The target is a lipoyl-binding domain-containing protein from an Elusimicrobiota bacterium, possibly a single domain of the full protein. Its binding site is a surface of strands and loops, approached here by a nanobody.

Target sequence: MRLNEINDINKWFNESDLIELGFKKGDFKFNFVKAGENSGGVKISSNLISVNSPGVGIFNFSKKGKSVVIKEGSAVKKGDVLGYVRVLNKDVEVTSPVSGKIKVISVDDGSVVEYAQLLFIIE

Starting nanobody: QVQLQESGGGLVQAGGSLRLSCAASGSSISNDLVGWYRQAPGKQREFVAISYRSQDLAAGSVKGRFTISRDNAKNTVYLQMNSLEPEDTAVYYCNVDDGTDNYWGQGTQVTVSA

Folding the sequences together gives this model.
């Protein structure tokens, strides 16, 4: 399973009118779901879950005056803050929807991100 | 402190083009997140386009039609709007986020007639 394929499908889905898309590739099932005003997780069958941007703005791993150190392989619990998106002068928390490990980080610190852009994959 | 003044709005027929300008004063915006947002009557303000350093992004509804740009020497942000549709009718606001504070212009009306 290539990261580029997941990203391409995610981009297509977010530009579509669909609310939910089910997809199977190999032994994995993917379920893309648009969250209303918050980023939704993409549920991947068995063990991979996407974490998407809750809005348009600048992504950072840590808030001013706080330090959040995560990297690929880091253990996370449901609700852990993975980073922040500054949306119209407000920091919106990006949290893990599940417990697991960070498999992919698809965003750089200080990057411009769009609504529902893939930021993390949790396994 | 940054002050923003939009201009270039007006009435245009569908299929036409307009270029909006947002002149900033008070301090340089060259390293800031800049953007355009719009609000139609009775609707929430929505994202149109943003630019940060070498990264530009436009909303899906205007992708390929609207282009954000800036001229740092003039401390000015632009929005080139092509292939305008009646659904693009709104007040367009310039926005600058310098990392600490968020600044808005007064807005400029764009009206697209069928």
């Amino acid at each position: 399973m290539r990261l580029n394929e997941i990203n391409d499908i995610n981009k297509w889905f977010n530009e579509s009118d669909l609310i939910e898309l089910g997809f199977k590739k190999g032994d994995f099932k993917f379920n893309f779901v648009k969250a209303g005003e918050n980023s939704g997780g993409v549920k991947i069958s068995s063990n991979l879950i996407s974490v998407n941007s809750p809005g348009v703005g600048i992504f950072n791993f840590s808030k001013k005056g706080k330090s959040v150190v995560i990297k690929e392989g880091s253990a996370v619990k449901k609700g852990d803050v993975l980073g922040y998106v500054r949306v119209l002068n407000k920091d919106v928390e990006v949290t893990s929807p599940v417990s697991g490990k960070i498999k992919v980080i698809s965003v750089d610190d200080g990057s411009v991100v769009e609504y529902a852009q893939l930021l993390f994959i949790i396994e | 402190q940054v002050q923003l003044q939009e201009s270039g709005g007006g009435l245009v027929q569908a299929g036409g083009s307009l270029r909006l300008s947002c002149a900033a004063s008070g301090s340089s915006i060259s390293n800031d997140l800049v953007g355009w947002y719009r609000q139609a009557p009775g609707k929430q303000r929505e994202f149109v386009a943003i630019s940060y350093r070498s990264q530009d992004l436009a909303a899906g509804s205007v992708k390929g039609r609207f282009t954000i740009s800036r001229d740092n020497a003039k401390n000015t942000v632009y929005l080139q709007m092509n292939s305008l549709e009646p659904e693009d009718t709104a007040v367009y606001y310039c926005n600058v986020d310098d990392g600490t504070d968020n600044y808005w212009g007064q807005g400029t009306q764009v009206t697209v007639s069928a």

At the site, the target's hydrophobic Val56, Ile58, Leu88 and Val112 lie among polar residues, including Arg86, Asn89 and Glu114. Numbering is sequential along each chain and follows no antibody scheme. Every structure and binding effect described here is computed, not measured. Each round modifies the baseline, the best design up to that point.

## Round 1

L57Q replaces a CDR2 leucine that packs against the target's Val112 and Glu114. The swap is predicted to leave a weaker binder, and the baseline stands. No reliable pose emerges, but a polar amide probably covers the valine less well than leucine does.

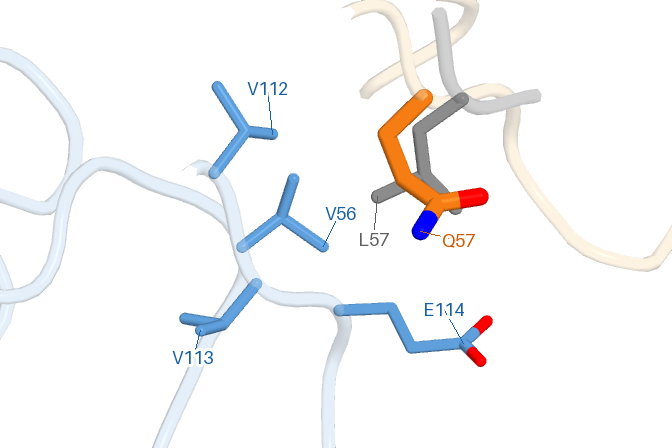
L57Q beside target Val56, Val112, Val113 and Glu114, with the old side chain gray, the new one orange and target residues blue. Throughout, dashed lines are the polar contacts of just the one model drawn; some don't hold up in repeat predictions, and the text doesn't count them.

## Round 2

Y52L changes a CDR2 tyrosine resting on the target's Ile58 and Val112. Against the baseline, the variant is expected to bind far more weakly and is discarded. Its placement is uncertain; leucine may lack the reach and broad face of the ring.

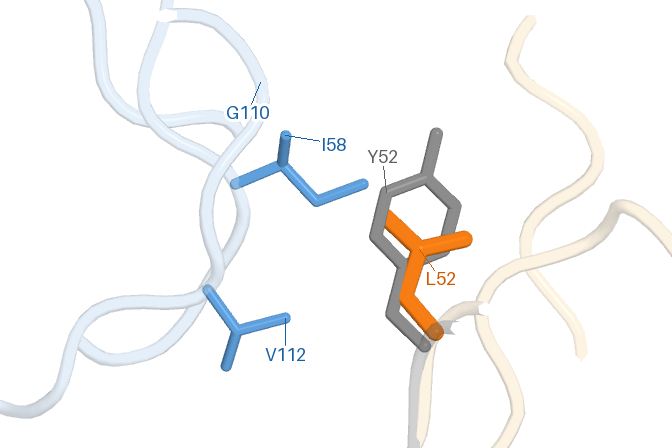
Y52L with target Ile58, Gly110 and Val112.

## Round 3

L57W revisits the leucine over the target's Val112 and Glu114. Relative to the baseline, it makes a much poorer predicted binder and is dropped. The complex is unresolved, but since both glutamine and the bulky, hydrophobic tryptophan fall short, shape probably matters alongside hydrophobicity.

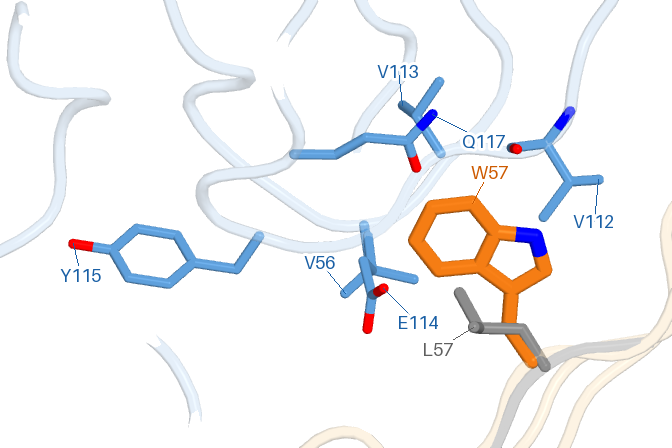
L57W laid onto the earlier pose, near target Val112, Val113 and Glu114.

## Round 4

D56W+N95I+G99V alters Asp56 in CDR2 and Asn95 in CDR3, neither in steady contact with the target, and CDR3's Gly99, whose backbone hydrogen-bonds to target Arg86. Predicted binding improves, and this variant becomes the baseline.

Ile95 packs on target Leu88, Val99 only grazes Arg86, and Trp56 makes no lasting contact. The binder's Leu57 also reaches target Val113, and its Asn102 bonds to the Leu88 backbone. Better burial of Leu88 is a plausible cause, although no substitution is isolated.

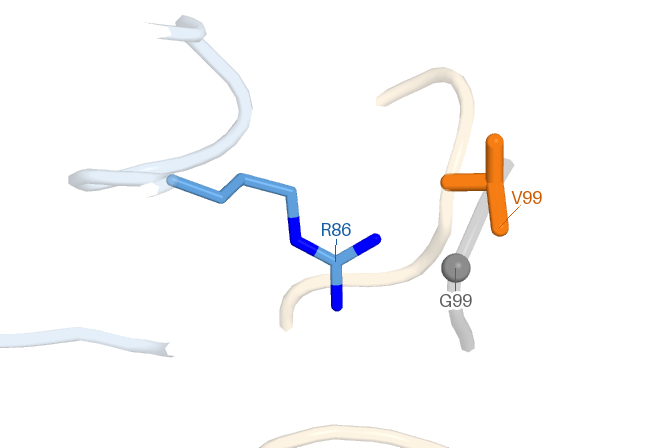
G99V beside target Arg86.

## Round 5

L33F+Y52R+D101G changes CDR1's Leu33, which lies on target Ile58; Tyr52, on Ile58 and Val112; and CDR3's Asp101, which brushes target Asn89. These swaps leave a far weaker predicted binder and are rejected. No dependable pose is found, though a charge against hydrophobic residues could be costly.

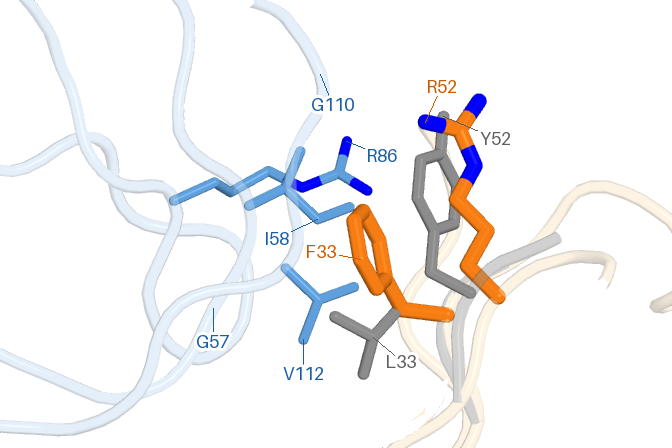
L33F and Y52R laid onto the earlier pose, near target Ile58, Arg86 and Val112.

## Round 6

L33I+I50F+N102F replaces Leu33, over target Ile58; CDR2's Ile50, over target Val56, Gly57 and Val112; and CDR3's Asn102, hydrogen-bonded to target Asn89 and the Leu88 backbone. The variant is computed to bind much less tightly than the baseline, which is retained. Its geometry is unclear, but a ring at position 50 may crowd the interface.

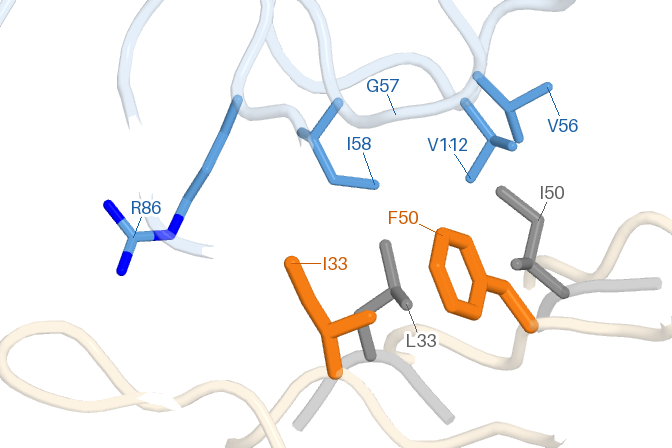
I50F and L33I with target Val56, Gly57, Ile58 and Val112.

## Round 7

I50L+D97R+N102L again alters Ile50 and Asn102, together with CDR3's Asp97, which forms a salt bridge with target Arg86 and bonds to the Asn89 backbone. The result is a far poorer predicted binder than the baseline and is set aside. Without a trustworthy pose, repulsion between the new arginine and Arg86 is only a likely contributor.

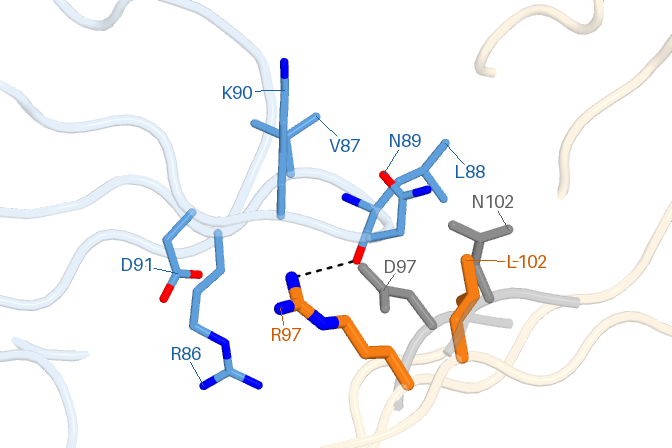
D97R and N102L with target Arg86, Leu88 and Asn89.

## Round 8

L57R replaces the leucine now touching the target's Val112, Val113 and Glu114. Modelled binding worsens, so leucine stays. Arg57 packs on Val112 and Glu114 and bonds to the Val112 backbone, but forms no salt bridge with the glutamate. The Val113 contact disappears, as does the bond from binder Gln55 to the target's Gly110 backbone. Leucine's compact, nonpolar shape again seems the better fit.

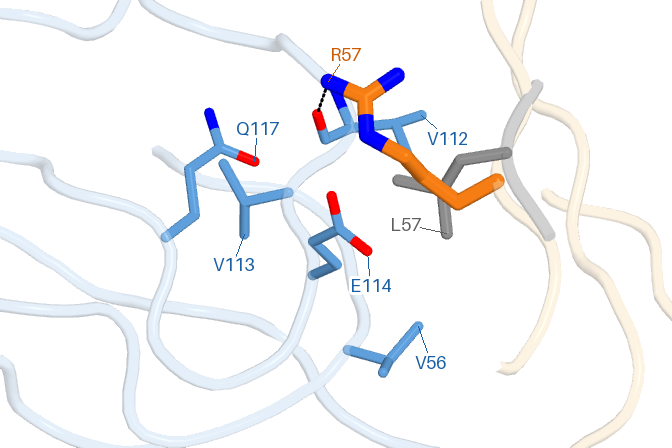
L57R with target Val112, Val113 and Glu114.

## Round 9

L33N+Y52F+Q55S changes both binder residues covering target Ile58, plus CDR2's Gln55, which packs on target Ser111 and Val112 and bonds to the Gly110 and Val112 backbone. The swaps are expected to leave a much weaker binder and are not kept. No pose is convincing; serine may be too short for those bonds, and asparagine too polar for Ile58.

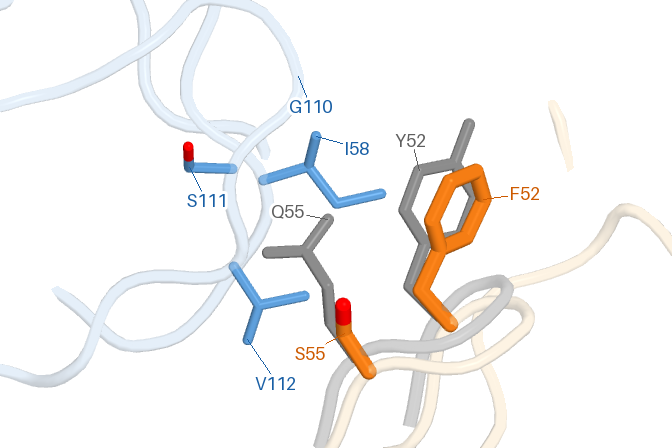
Q55S and Y52F laid onto the earlier pose, near target Ile58, Gly110, Ser111 and Val112.

## Round 10

I50T+Y52I+D97P replaces two binder residues lying on target Val112, along with the aspartate paired with target Arg86. Predicted binding is far weaker than that of the unchanged baseline. The variant cannot be placed reliably, but it plausibly sacrifices hydrophobic cover as well as the salt bridge.

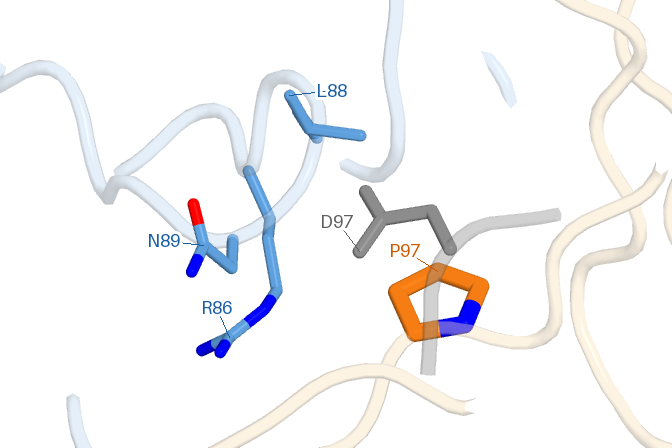
D97P with target Arg86, Leu88 and Asn89.

## Round 11

I95F+D101S+N102T remodels CDR3, where Ile95 packs on target Leu88, Asp101 skims target Asn89, and Asn102 hydrogen-bonds to both. The combination makes a better predicted binder and becomes the baseline.

Phe95 and Thr102 both pack on Leu88, while Ser101 remains marginal. Fuller enclosure of the leucine may outweigh the lost hydrogen bonds, though credit cannot be divided among the substitutions.

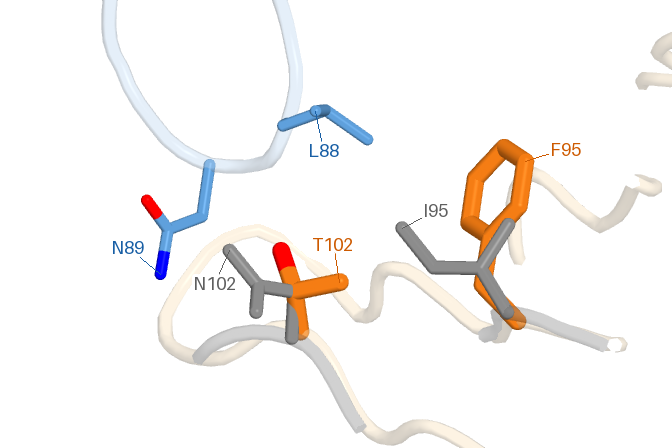
N102T and I95F with target Leu88 and Asn89.

## Round 12

Q55T+F95L+T102F changes the glutamine bonded to the target's Gly110 and Val112 backbone, and two binder residues on target Leu88. Computed binding declines, and the baseline holds.

Thr55 keeps the Val112 bond and Ser111 contact but loses the Gly110 bond and packing on Val112. Leu95 still meets Leu88, Phe102 touches Leu88 and Asn89, and binder Leu33 gains target Gly57. The shorter side chains at 55 and 95 may cost more than these additions return.

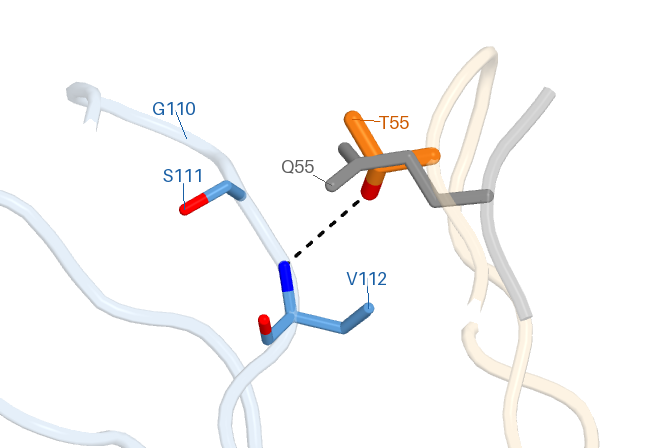
Q55T with target Gly110, Ser111 and Val112.

## Round 13

L57A+F95L+D97P replaces Leu57, over target Val112 to Glu114; Phe95, over target Leu88; and Asp97, paired with target Arg86. The swaps are predicted to leave a far weaker binder and are abandoned. No stable placement is obtained, perhaps because both the CDR2 and CDR3 contacts are eroded.

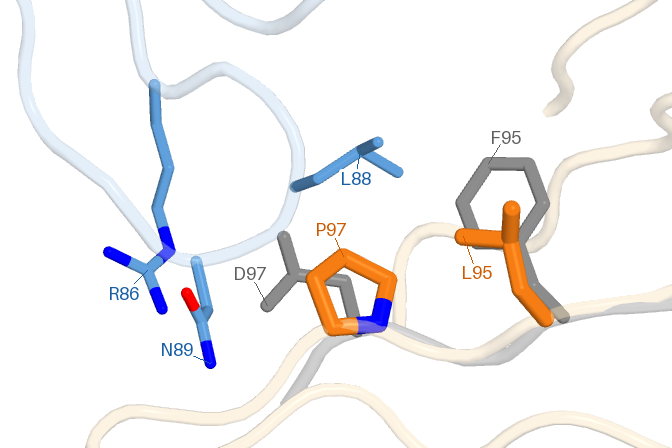
D97P and F95L laid onto the earlier pose, near target Arg86, Leu88 and Asn89.

## Round 14

L33R+I50T+D97E alters Leu33, on target Ile58; Ile50, on target Val56 and Val112; and the salt-bridging Asp97. The variant is expected to bind much more weakly than the baseline and goes no further. Its pose is undetermined. Glutamate preserves the charge, so its extra length or the polarity introduced at 33 and 50 could be responsible.

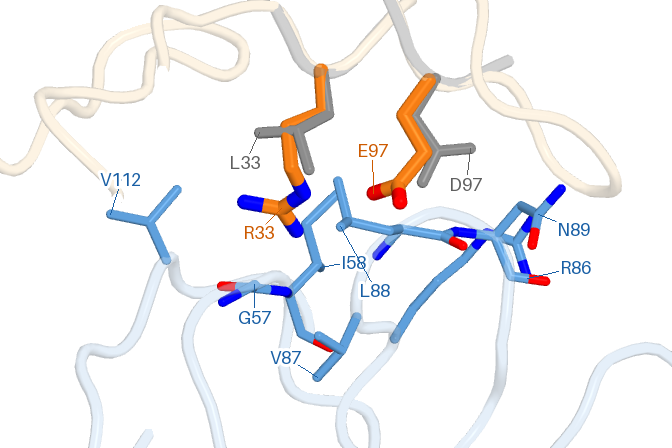
D97E and L33R laid onto the earlier pose, near target Ile58, Arg86 and Asn89.

## Round 15

Y52F+S101P+T102S changes Tyr52, on target Ile58 and Val112; Ser101, glancing off target Asn89; and Thr102, on target Leu88. It makes a poorer predicted binder than the baseline, which remains.

Phe52 retains only Ile58, Pro101 stays peripheral, and Ser102 scarcely reaches Leu88 or Asn89. Removing threonine's methyl group and tyrosine's hydroxyl may loosen the fit.

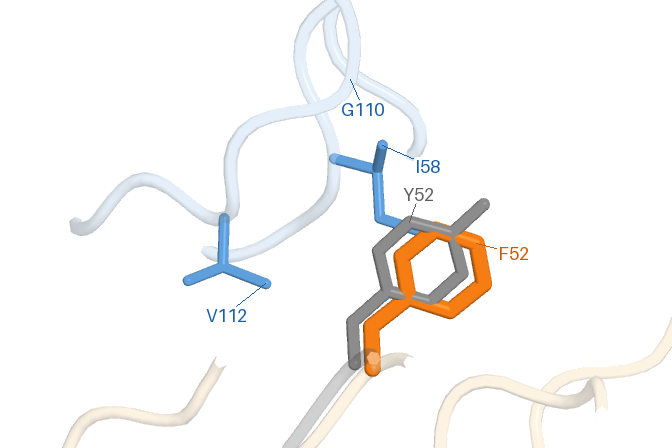
Y52F with target Ile58, Gly110 and Val112.

## Round 16

T102L replaces the threonine packed against target Leu88. Predicted binding strengthens, and the substitution is adopted.

Leu102 packs on both Leu88 and Asn89. Binder Asp97 adds packing on Arg86 and a further hydrogen bond to Asn89, while Ile50 regains target Gly57. The gain belongs to this one substitution, probably because leucine fills the space and settles CDR3. Its presence in round 7 was therefore a poor guide to its own value.

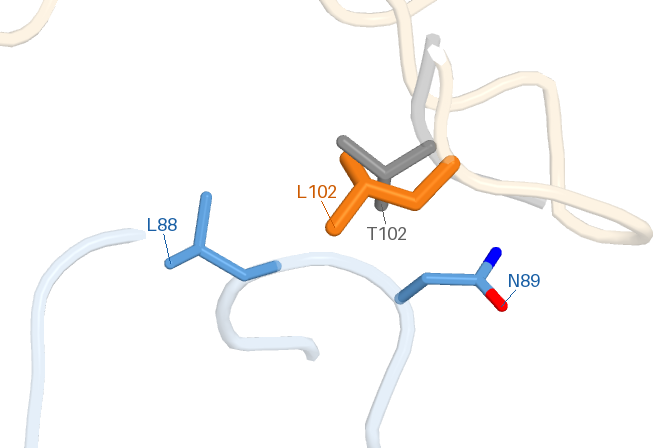
T102L with target Leu88 and Asn89.

## The resulting design

The best design carries D56W+N95F+G99V+D101S+N102L. It has a confidently modelled interface and is predicted to bind far better than the starting nanobody.

Final sequence: QVQLQESGGGLVQAGGSLRLSCAASGSSISNDLVGWYRQAPGKQREFVAISYRSQWLAAGSVKGRFTISRDNAKNTVYLQMNSLEPEDTAVYYCFVDDVTSLYWGQGTQVTVSA

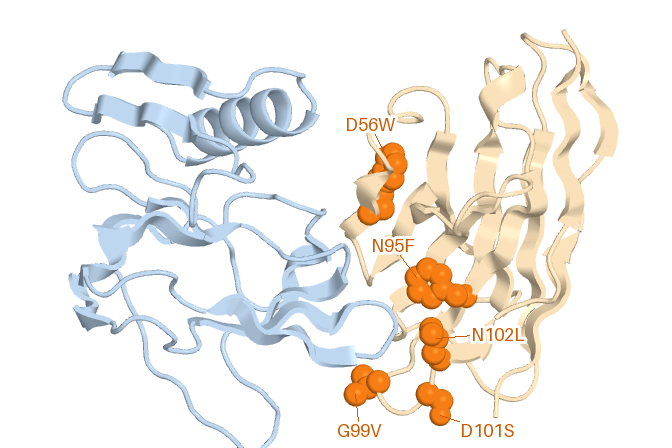
The final complex, with the target pale blue, the binder pale orange and side chains that differ from the start as orange spheres.

The predictions favor a hydrophobic enclosure for target Leu88, built from the binder's Phe95 and Leu102 with framework Tyr37 and Trp104. Beside it they favor a short acid, Asp97, pairing with target Arg86 and hydrogen-bonding to Asn89. Binder positions 56 and 101 contribute little direct contact.

Elsewhere they favor the original binder residues: Leu33 and Tyr52 on target Ile58, Phe47 and Ile50 on target Val56, and Ile50 and Leu57 on target Val112, with Gln55 long enough to bond to the target backbone at Gly110 and Val112.

They disfavor polar, charged or oversized side chains at binder position 57, and leucine in place of Tyr52. Variants altering positions 33, 50, 55 or 97 also all lose predicted affinity, so these are best preserved, with the caveat that each is changed only in combination.